Scientist: A tryptophan sits beside a tyrosine on one helix of our target, a helix-turn-helix domain-containing protein from Enterobacteriaceae. We have a 72-residue minibinder to work on.

The target sequence is MMEKISYVKDLISWIDENLDERLTLDTITIKSGYSKWYLQLVFKQVQGVSLGSYVRTRRLTEAARELQSGDHSILDIALKYHFDCQQSFTRAFKREFAMTPGTFRKTAKVWSRASAQFPIVHSALSCHPAATQ

The starting binder is PTEEEWLVDDFVEDMIEDYRWWHGASPSQDEPGKEDQRRDYAEESPEMRALIVKNLREYFAAERRRGRYKRR

This is the structural model for those sequences.
């Protein structure tokens, strides 16, 4: 169990530093040293979410951060994080954040002026339900 | 189908669906299909396959306890 936890933590650190790179199951598998099947199973056992879901959610969270802090086009942000097109990005973003990227950017600027932290940025990495209030 | 085959089939389906989600796209012709993934799994060593099945049983058992235990 501790070896599994250690490997998954190291993998997460690497994933978090490479979210804008082309991450494939093959490249992640090579980094982990596990077979791709065992890797996906062990990751889900340790993290409680699948490897693919983790990567997607982390990419959407970083995209949300860029929407808050910059003026890059929604298409450029979608392509930076390797979504096939803006429509696919928008669909995934709406599923994750319950609003479109455009609405999120507009809303985040309003919340930033009110000194309120926009609520969503930590939920993908946290096991603390209170942090999502 | 055996319990092992059922567990592996369910896992393969989850991984195909997960692969589609993490790319943020509709299914594409370039993504591996169910039969491709099953063939790839069959190429794992017998020892690795046994380890995967053991962990799948543990995972599903934990999911059932979590579902009952966290009833809301």

Colleague: Every structure and effect we discuss is a computational prediction, assessed where the chains meet, and none is measured. Each variant is built on the current lead and compared with it. Swaps always refer to the binder.

Scientist: What does Phe11→Tyr/Glu44→Val/Leu51→Phe do?

Colleague: The predicted effect is negative. These positions lie in the first helix, a loop and the third helix, respectively. Neither the start nor the variant docks convincingly, so contacts cannot explain it.

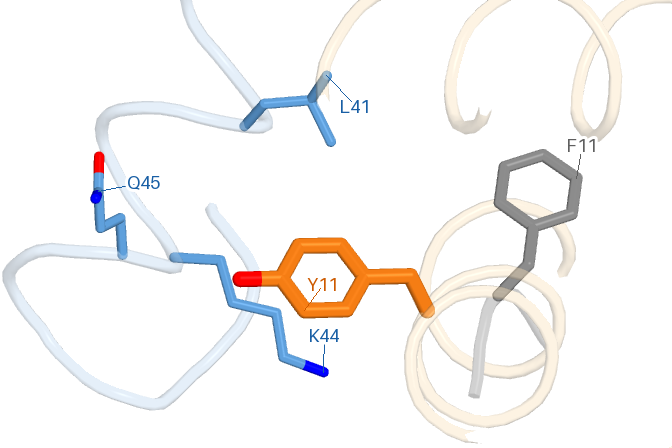
Phe11→Tyr near target Leu41, Lys44 and Gln45, with the old side chain gray, the new one orange and target residues blue. Throughout, dashed lines are the polar contacts of just the one model drawn; the text follows the consensus of the predictions, so the two can differ.

Scientist: And Gly24→Glu/Asp40→Leu/Tyr41→Pro?

Colleague: It is predicted to bind worse. Position 24 is in a loop and the others are in the second helix, which proline could disturb, but there is still no reliable placement to interpret.

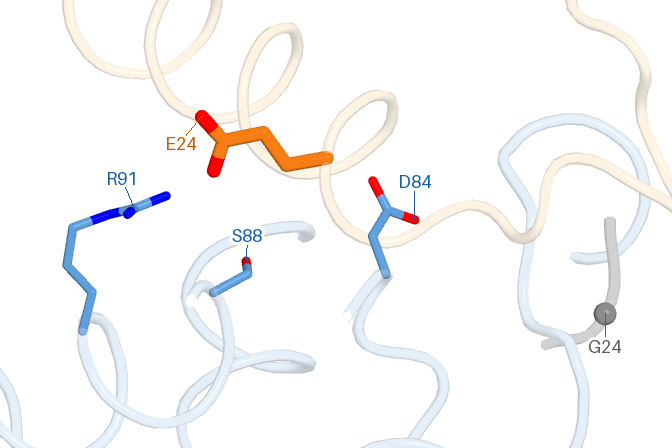
Gly24→Glu near target Asp84, Ser88 and Arg91.

Scientist: What about Asp14→Glu, in the first helix?

Colleague: That is a large predicted gain, and it becomes the current lead. The binder now settles into a definite position, with its Glu14 forming a salt bridge to target Lys44. Glutamate keeps the negative charge and adds one methylene, which probably gives it the reach it needs.

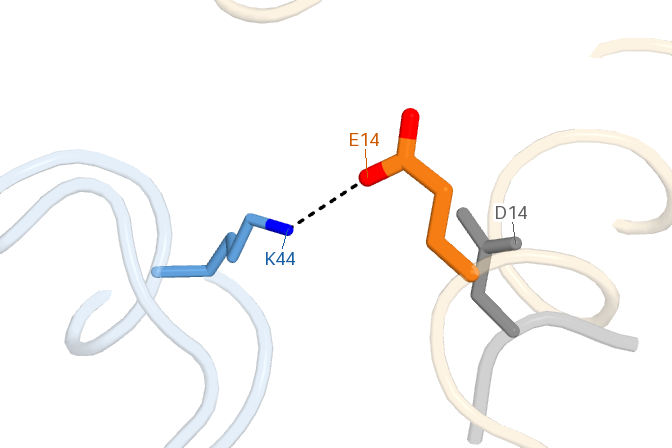
Asp14→Glu with target Lys44.

Scientist: And the same change in the second helix, Asp40→Glu?

Colleague: The modelled interaction gets much weaker. Either residue only grazes target Lys36 and Trp37, so the local contacts explain little. Elsewhere, binder Met15 moves from target Ser50 to Trp37 and Gln40, and binder Asp18 loses its hydrogen bond to the backbone of target Gly52.

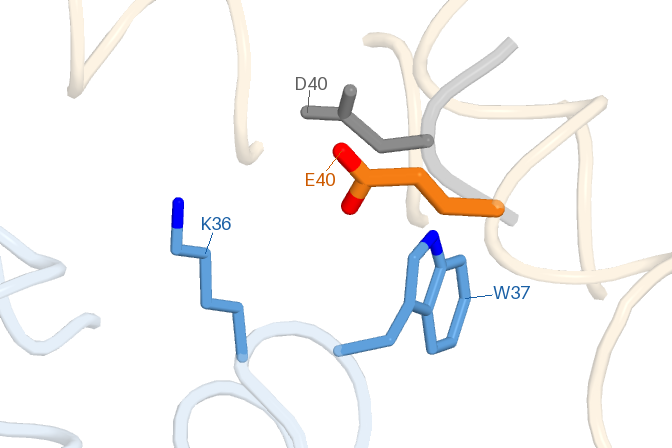
Asp40→Glu beside target Lys36 and Trp37.

Scientist: How does Met15→Tyr fare?

Colleague: It is predicted to bind far worse. The methionine, in the first helix, rests against target Lys44 and Ser50, whereas tyrosine leaves the docking uncertain. A rigid ring may fit poorly where a flexible chain lay.

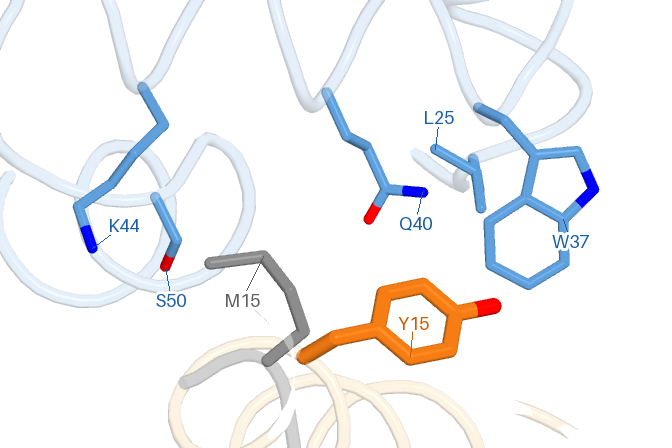
Met15→Tyr with target Leu25, Trp37, Gln40, Lys44 and Ser50.

Scientist: Take Glu44→Lys/Ile52→Ser/Leu56→Val/Arg68→Pro.

Colleague: A large predicted loss, with no dependable placement. In the current lead, binder Glu44 hydrogen-bonds to target Ser35 and the Trp37 backbone. From the binder's third helix, Ile52 covers target Trp37 and Tyr38, and Leu56 covers Trp37 and Leu41. Binder Arg68, in a loop, has no lasting contact. Reversing a charge and shrinking two hydrophobic side chains could each hurt.

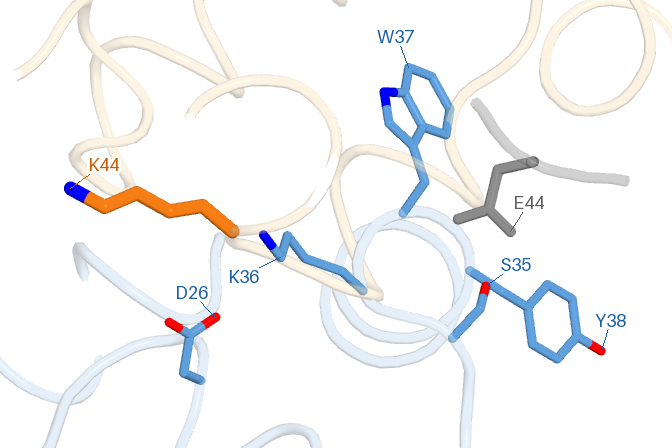
Glu44→Lys near target Ser35, Lys36, Trp37 and Tyr38.

Scientist: What about Leu56→Asn alone?

Colleague: The predicted effect is strongly negative, and the docking becomes unreliable. Asparagine is close to leucine in size but polar, which suggests that target Trp37 and Leu41 need a nonpolar partner here.

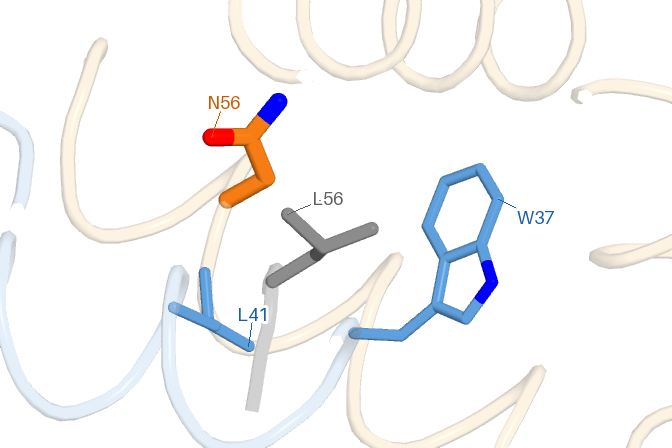
Leu56→Asn with target Trp37 and Leu41.

Scientist: And Met15→Gln/Asp40→Glu/Val53→Leu?

Colleague: This variant is predicted to bind better, so all three swaps enter the current lead. Binder Gln15 only brushes target Gln40, Lys44 and Ser50, position 40 stays marginal, and position 53, in the third helix, has no regular contact before or after. Binder Glu58 does gain a hydrogen bond to target Gln45. Since Asp40→Glu alone was a predicted loss, context evidently matters, but no single swap can take the credit.

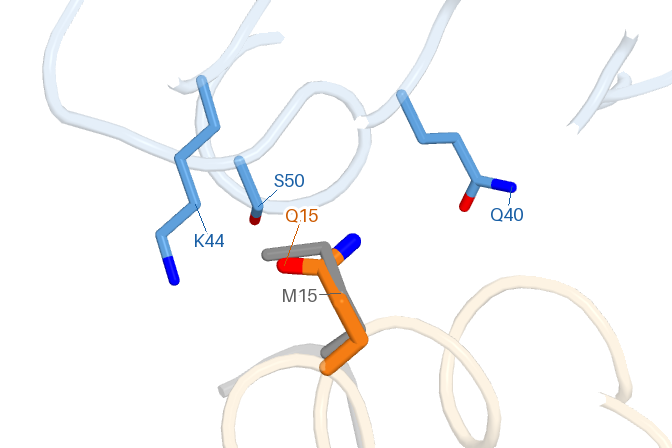
Met15→Gln with target Gln40, Lys44 and Ser50.

Scientist: What happens with Trp22→Met/Glu40→Lys/Leu56→His?

Colleague: The modelled interaction weakens sharply, and no clear binding position remains. Binder Trp22, in the first helix, spreads across target Thr24, Leu25, Ile28, Leu51 and Gly52, an area methionine probably cannot cover. The variant also reverses a peripheral charge and makes position 56 polar, so the cause is unresolved.

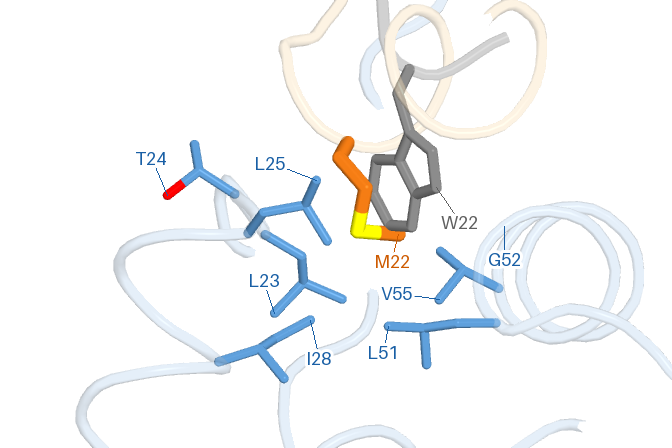
Trp22→Met with target Thr24, Leu25, Ile28, Leu51 and Gly52.

Scientist: And Asn55→Trp, in the third helix?

Colleague: It brings a large predicted loss. The asparagine hydrogen-bonds to target Lys4 and lies against Leu41; tryptophan touches both but drops the bond. Binder Val12 gains contact with target Trp37, while the bonds from binder Asp18 to target Gly52 and binder Glu58 to target Gln45 disappear. The extra bulk seems to unsettle the polar contacts.

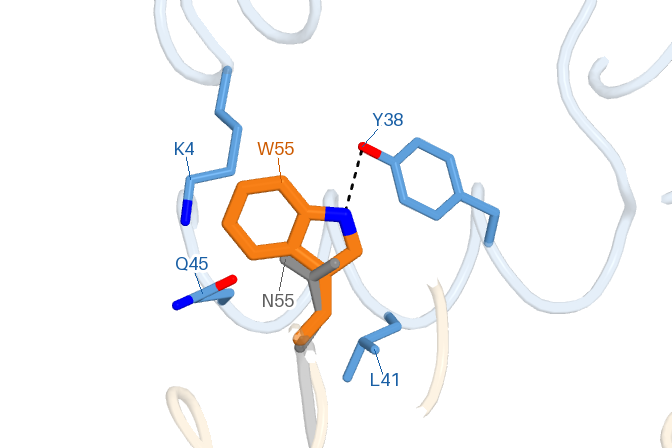
Asn55→Trp with target Lys4, Tyr38, Leu41 and Gln45.

Scientist: How about Phe11→Leu/Leu51→Phe/Leu56→Phe?

Colleague: It is predicted to bind much worse, with no trustworthy docking. Binder Phe11 normally nestles against target Trp37, Leu41 and Lys44, binder Leu51 against target Tyr38, and binder Leu56 against target Trp37 and Leu41. All three stay hydrophobic, so shape probably matters too.

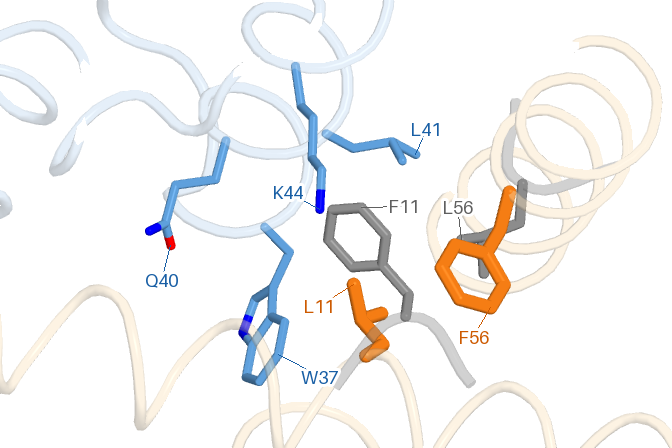
Phe11→Leu and Leu56→Phe with target Trp37, Gln40, Leu41 and Lys44.

Scientist: And Asp10→Glu/Phe11→Trp/Met48→Thr?

Colleague: The predicted effect is negative. Binder position 10 stays out of steady contact, while Trp11 keeps the phenylalanine's partners and adds target Gln40. In the third helix, Met48 lay against target Ser35 and Tyr38, but threonine scarcely reaches Ser35. Target Trp37 gains binder Val12 and loses binder Leu56. The lost packing may outweigh the additions.

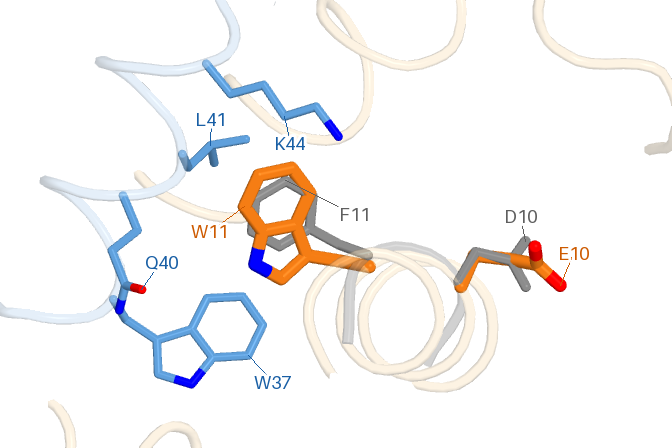
Phe11→Trp and Asp10→Glu with target Trp37, Gln40, Leu41 and Lys44.

Scientist: What does Phe11→Leu/Ile52→Thr/Leu56→Phe/Tyr59→Thr do?

Colleague: The modelled interaction gets far weaker, and the binder shifts. Its Leu11 keeps target Trp37 but trades Leu41 and Lys44 for Gln40. Its Thr52 retains the old partners, and its Phe56 loses target Trp37. Binder Tyr59, in the third helix, spanned target Leu41, Lys44 and Gln45, none of which threonine holds. Binder Asp18 also loses hydrogen bonds, and the new contacts elsewhere apparently cannot compensate.

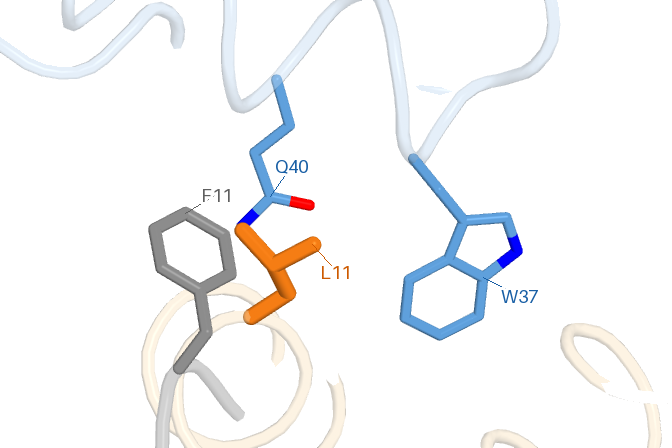
Phe11→Leu with target Trp37 and Gln40.

Scientist: What about Glu44→Ile alone?

Colleague: That is a large predicted loss, and the placement turns uncertain. The glutamate lies against target Trp37 while hydrogen-bonding to Ser35. Isoleucine offers a greasy surface but cannot make that bond, which suggests this loop position needs a hydrogen-bond acceptor.

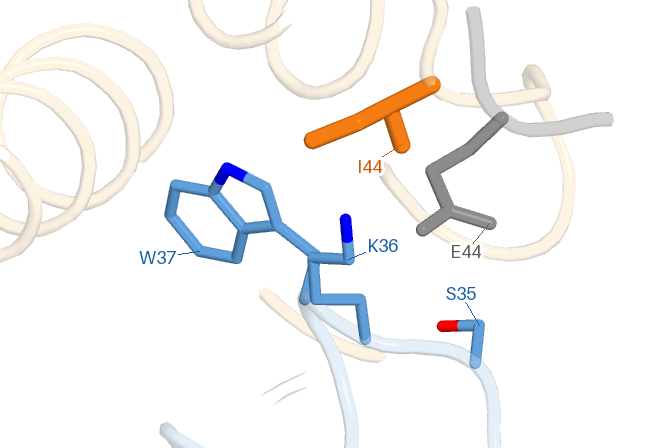
Glu44→Ile near target Ser35, Lys36 and Trp37.

Scientist: And Glu14→Lys/Gln15→Phe/Leu51→Met?

Colleague: The predicted effect is heavily negative. Binder Phe15 leans on target Gln40 and binder Met51 keeps target Tyr38, but binder Lys14 hardly meets target Lys44. Trading a salt bridge for like charges is a plausible cause, though it is not isolated here.

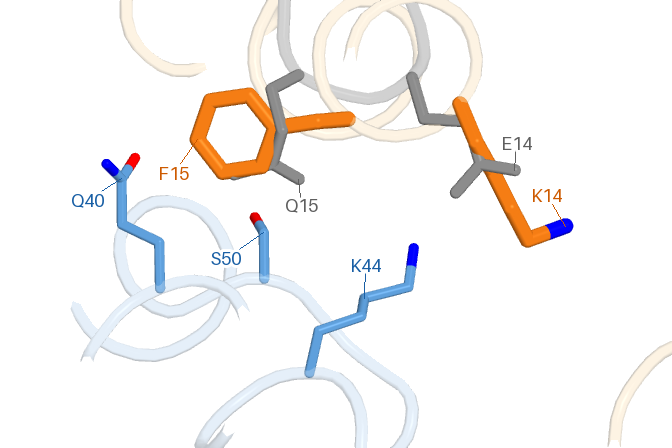
Gln15→Phe and Glu14→Lys with target Gln40, Lys44 and Ser50.

Scientist: How does Gly24→Lys/Tyr41→Trp/Leu56→Trp/Glu58→His fare?

Colleague: It is predicted to bind far worse and has no settled position. Binder Gly24 only skimmed target Asp84, but binder Tyr41 and Leu56 both touched target Trp37, where larger rings may crowd. Histidine also gives up the negative charge of binder Glu58, which formed a salt bridge with target Lys4 and a hydrogen bond to Gln45.

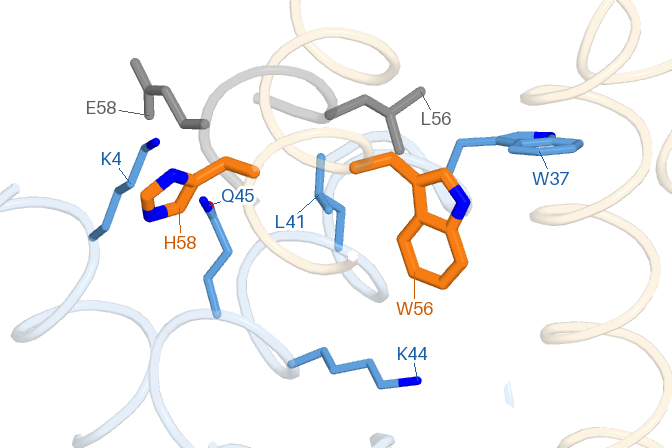
Leu56→Trp and Glu58→His with target Lys4, Trp37, Leu41, Lys44 and Gln45.

Scientist: And Phe11→Pro/Asp18→Ser/Leu51→Phe/Ile52→Thr?

Colleague: The modelled interaction is much weaker, and the docking is doubtful. Binder Asp18, in the first helix, hydrogen-bonds to target Ser50 and the backbone of Gly52 and Ser53, a network serine is unlikely to span. Proline may kink that helix, and the other swaps alter the packing around target Trp37 and Tyr38.

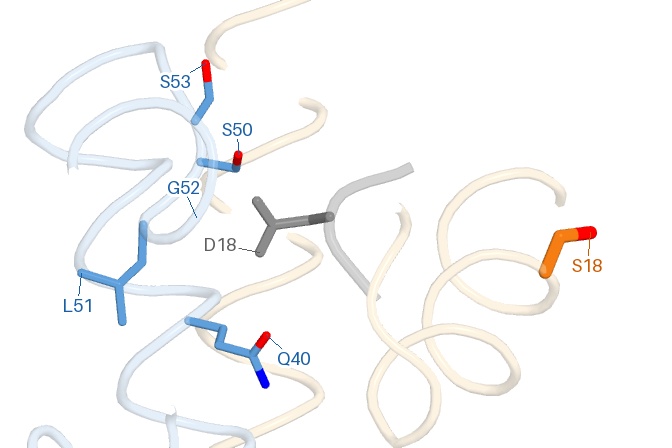
Asp18→Ser near target Ser50, Leu51, Gly52 and Ser53.

Scientist: What about Trp21→Phe/Asp36→His/Gln37→Met/Glu40→Asp?

Colleague: The predicted effect is positive, making this the current lead, with Asp40 restored. Binder Phe21, in the first helix, meets target Gly52, Val55 and Arg56 as tryptophan did. In the second helix, position 36 still lacks a steady partner, position 37 keeps its backbone hydrogen bond to target Trp37, and position 40 remains peripheral. Binder Val12 gains target Trp37, but it also did so in losing variants, so the contacts leave this result largely unexplained.

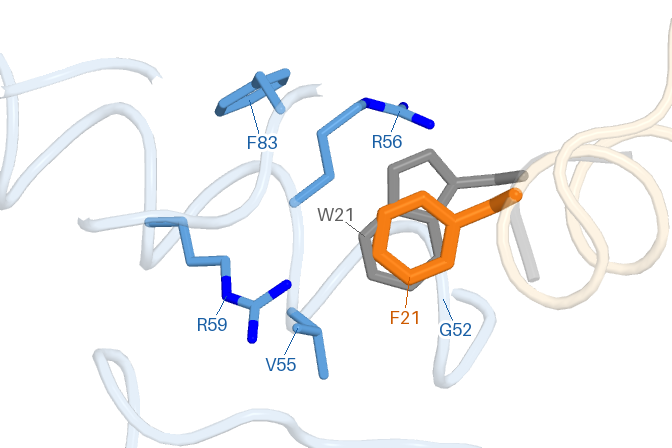
Trp21→Phe with target Gly52, Val55, Arg56, Arg59 and Phe83.

Scientist: And Glu44→Tyr/Leu56→Phe/Tyr59→Lys?

Colleague: A large predicted loss, without a credible placement. It replaces the binder glutamate bonded to target Ser35 and the leucine against target Trp37 and Leu41. It also puts a positive charge where binder Tyr59 packed against and hydrogen-bonded to target Lys44. Any of these could contribute.

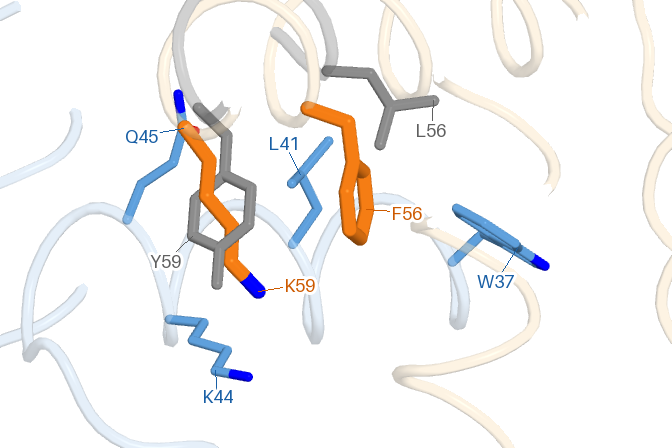
Tyr59→Lys and Leu56→Phe near target Trp37, Leu41, Lys44 and Gln45.

Scientist: Which design is best overall?

Colleague: The one carrying Asp14→Glu/Met15→Gln/Trp21→Phe/Asp36→His/Gln37→Met/Val53→Leu. It is predicted to bind far better than the start, with a confidently modelled interface.

Its sequence is PTEEEWLVDDFVEEQIEDYRFWHGASPSQDEPGKEHMRRDYAEESPEMRALILKNLREYFAAERRRGRYKRR

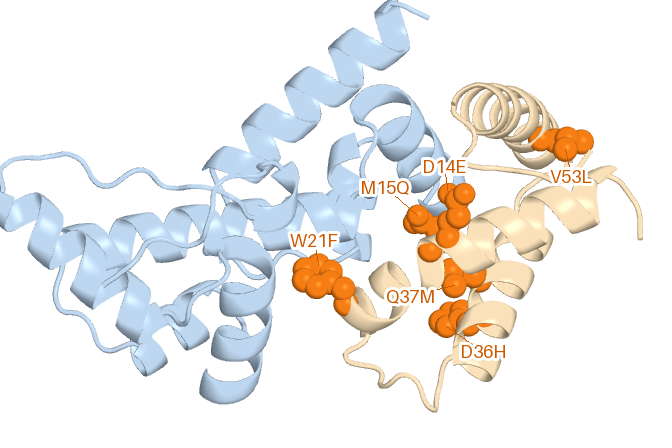
The final complex, with the target pale blue, the binder pale orange and side chains that differ from the start as orange spheres.

Scientist: So what does this target want from a binder?

Colleague: The predictions favor a fitted hydrophobic surface around target Trp37, Tyr38 and Leu41, supplied by binder Val8, Phe11, Val12, Tyr41, Met48, Leu51, Ile52, Leu56 and Tyr59. Aromatic rings at binder positions 21 and 22 cover a second patch around target Gly52.

Around that packing, they favor acidic binder residues: Glu14 for target Lys44, Glu58 for target Lys4, Glu44 for target Ser35, and Asp18 for target Ser50 and the nearby backbone. A small polar residue suits binder position 55.

Single swaps argue against aspartate at binder position 14, bulky rings at 15 and 55, a purely hydrophobic residue at 44 and a polar one at 56. Combined swaps suggest, less firmly, avoiding positive charges facing target Lys44 and resizing the side chains around target Trp37.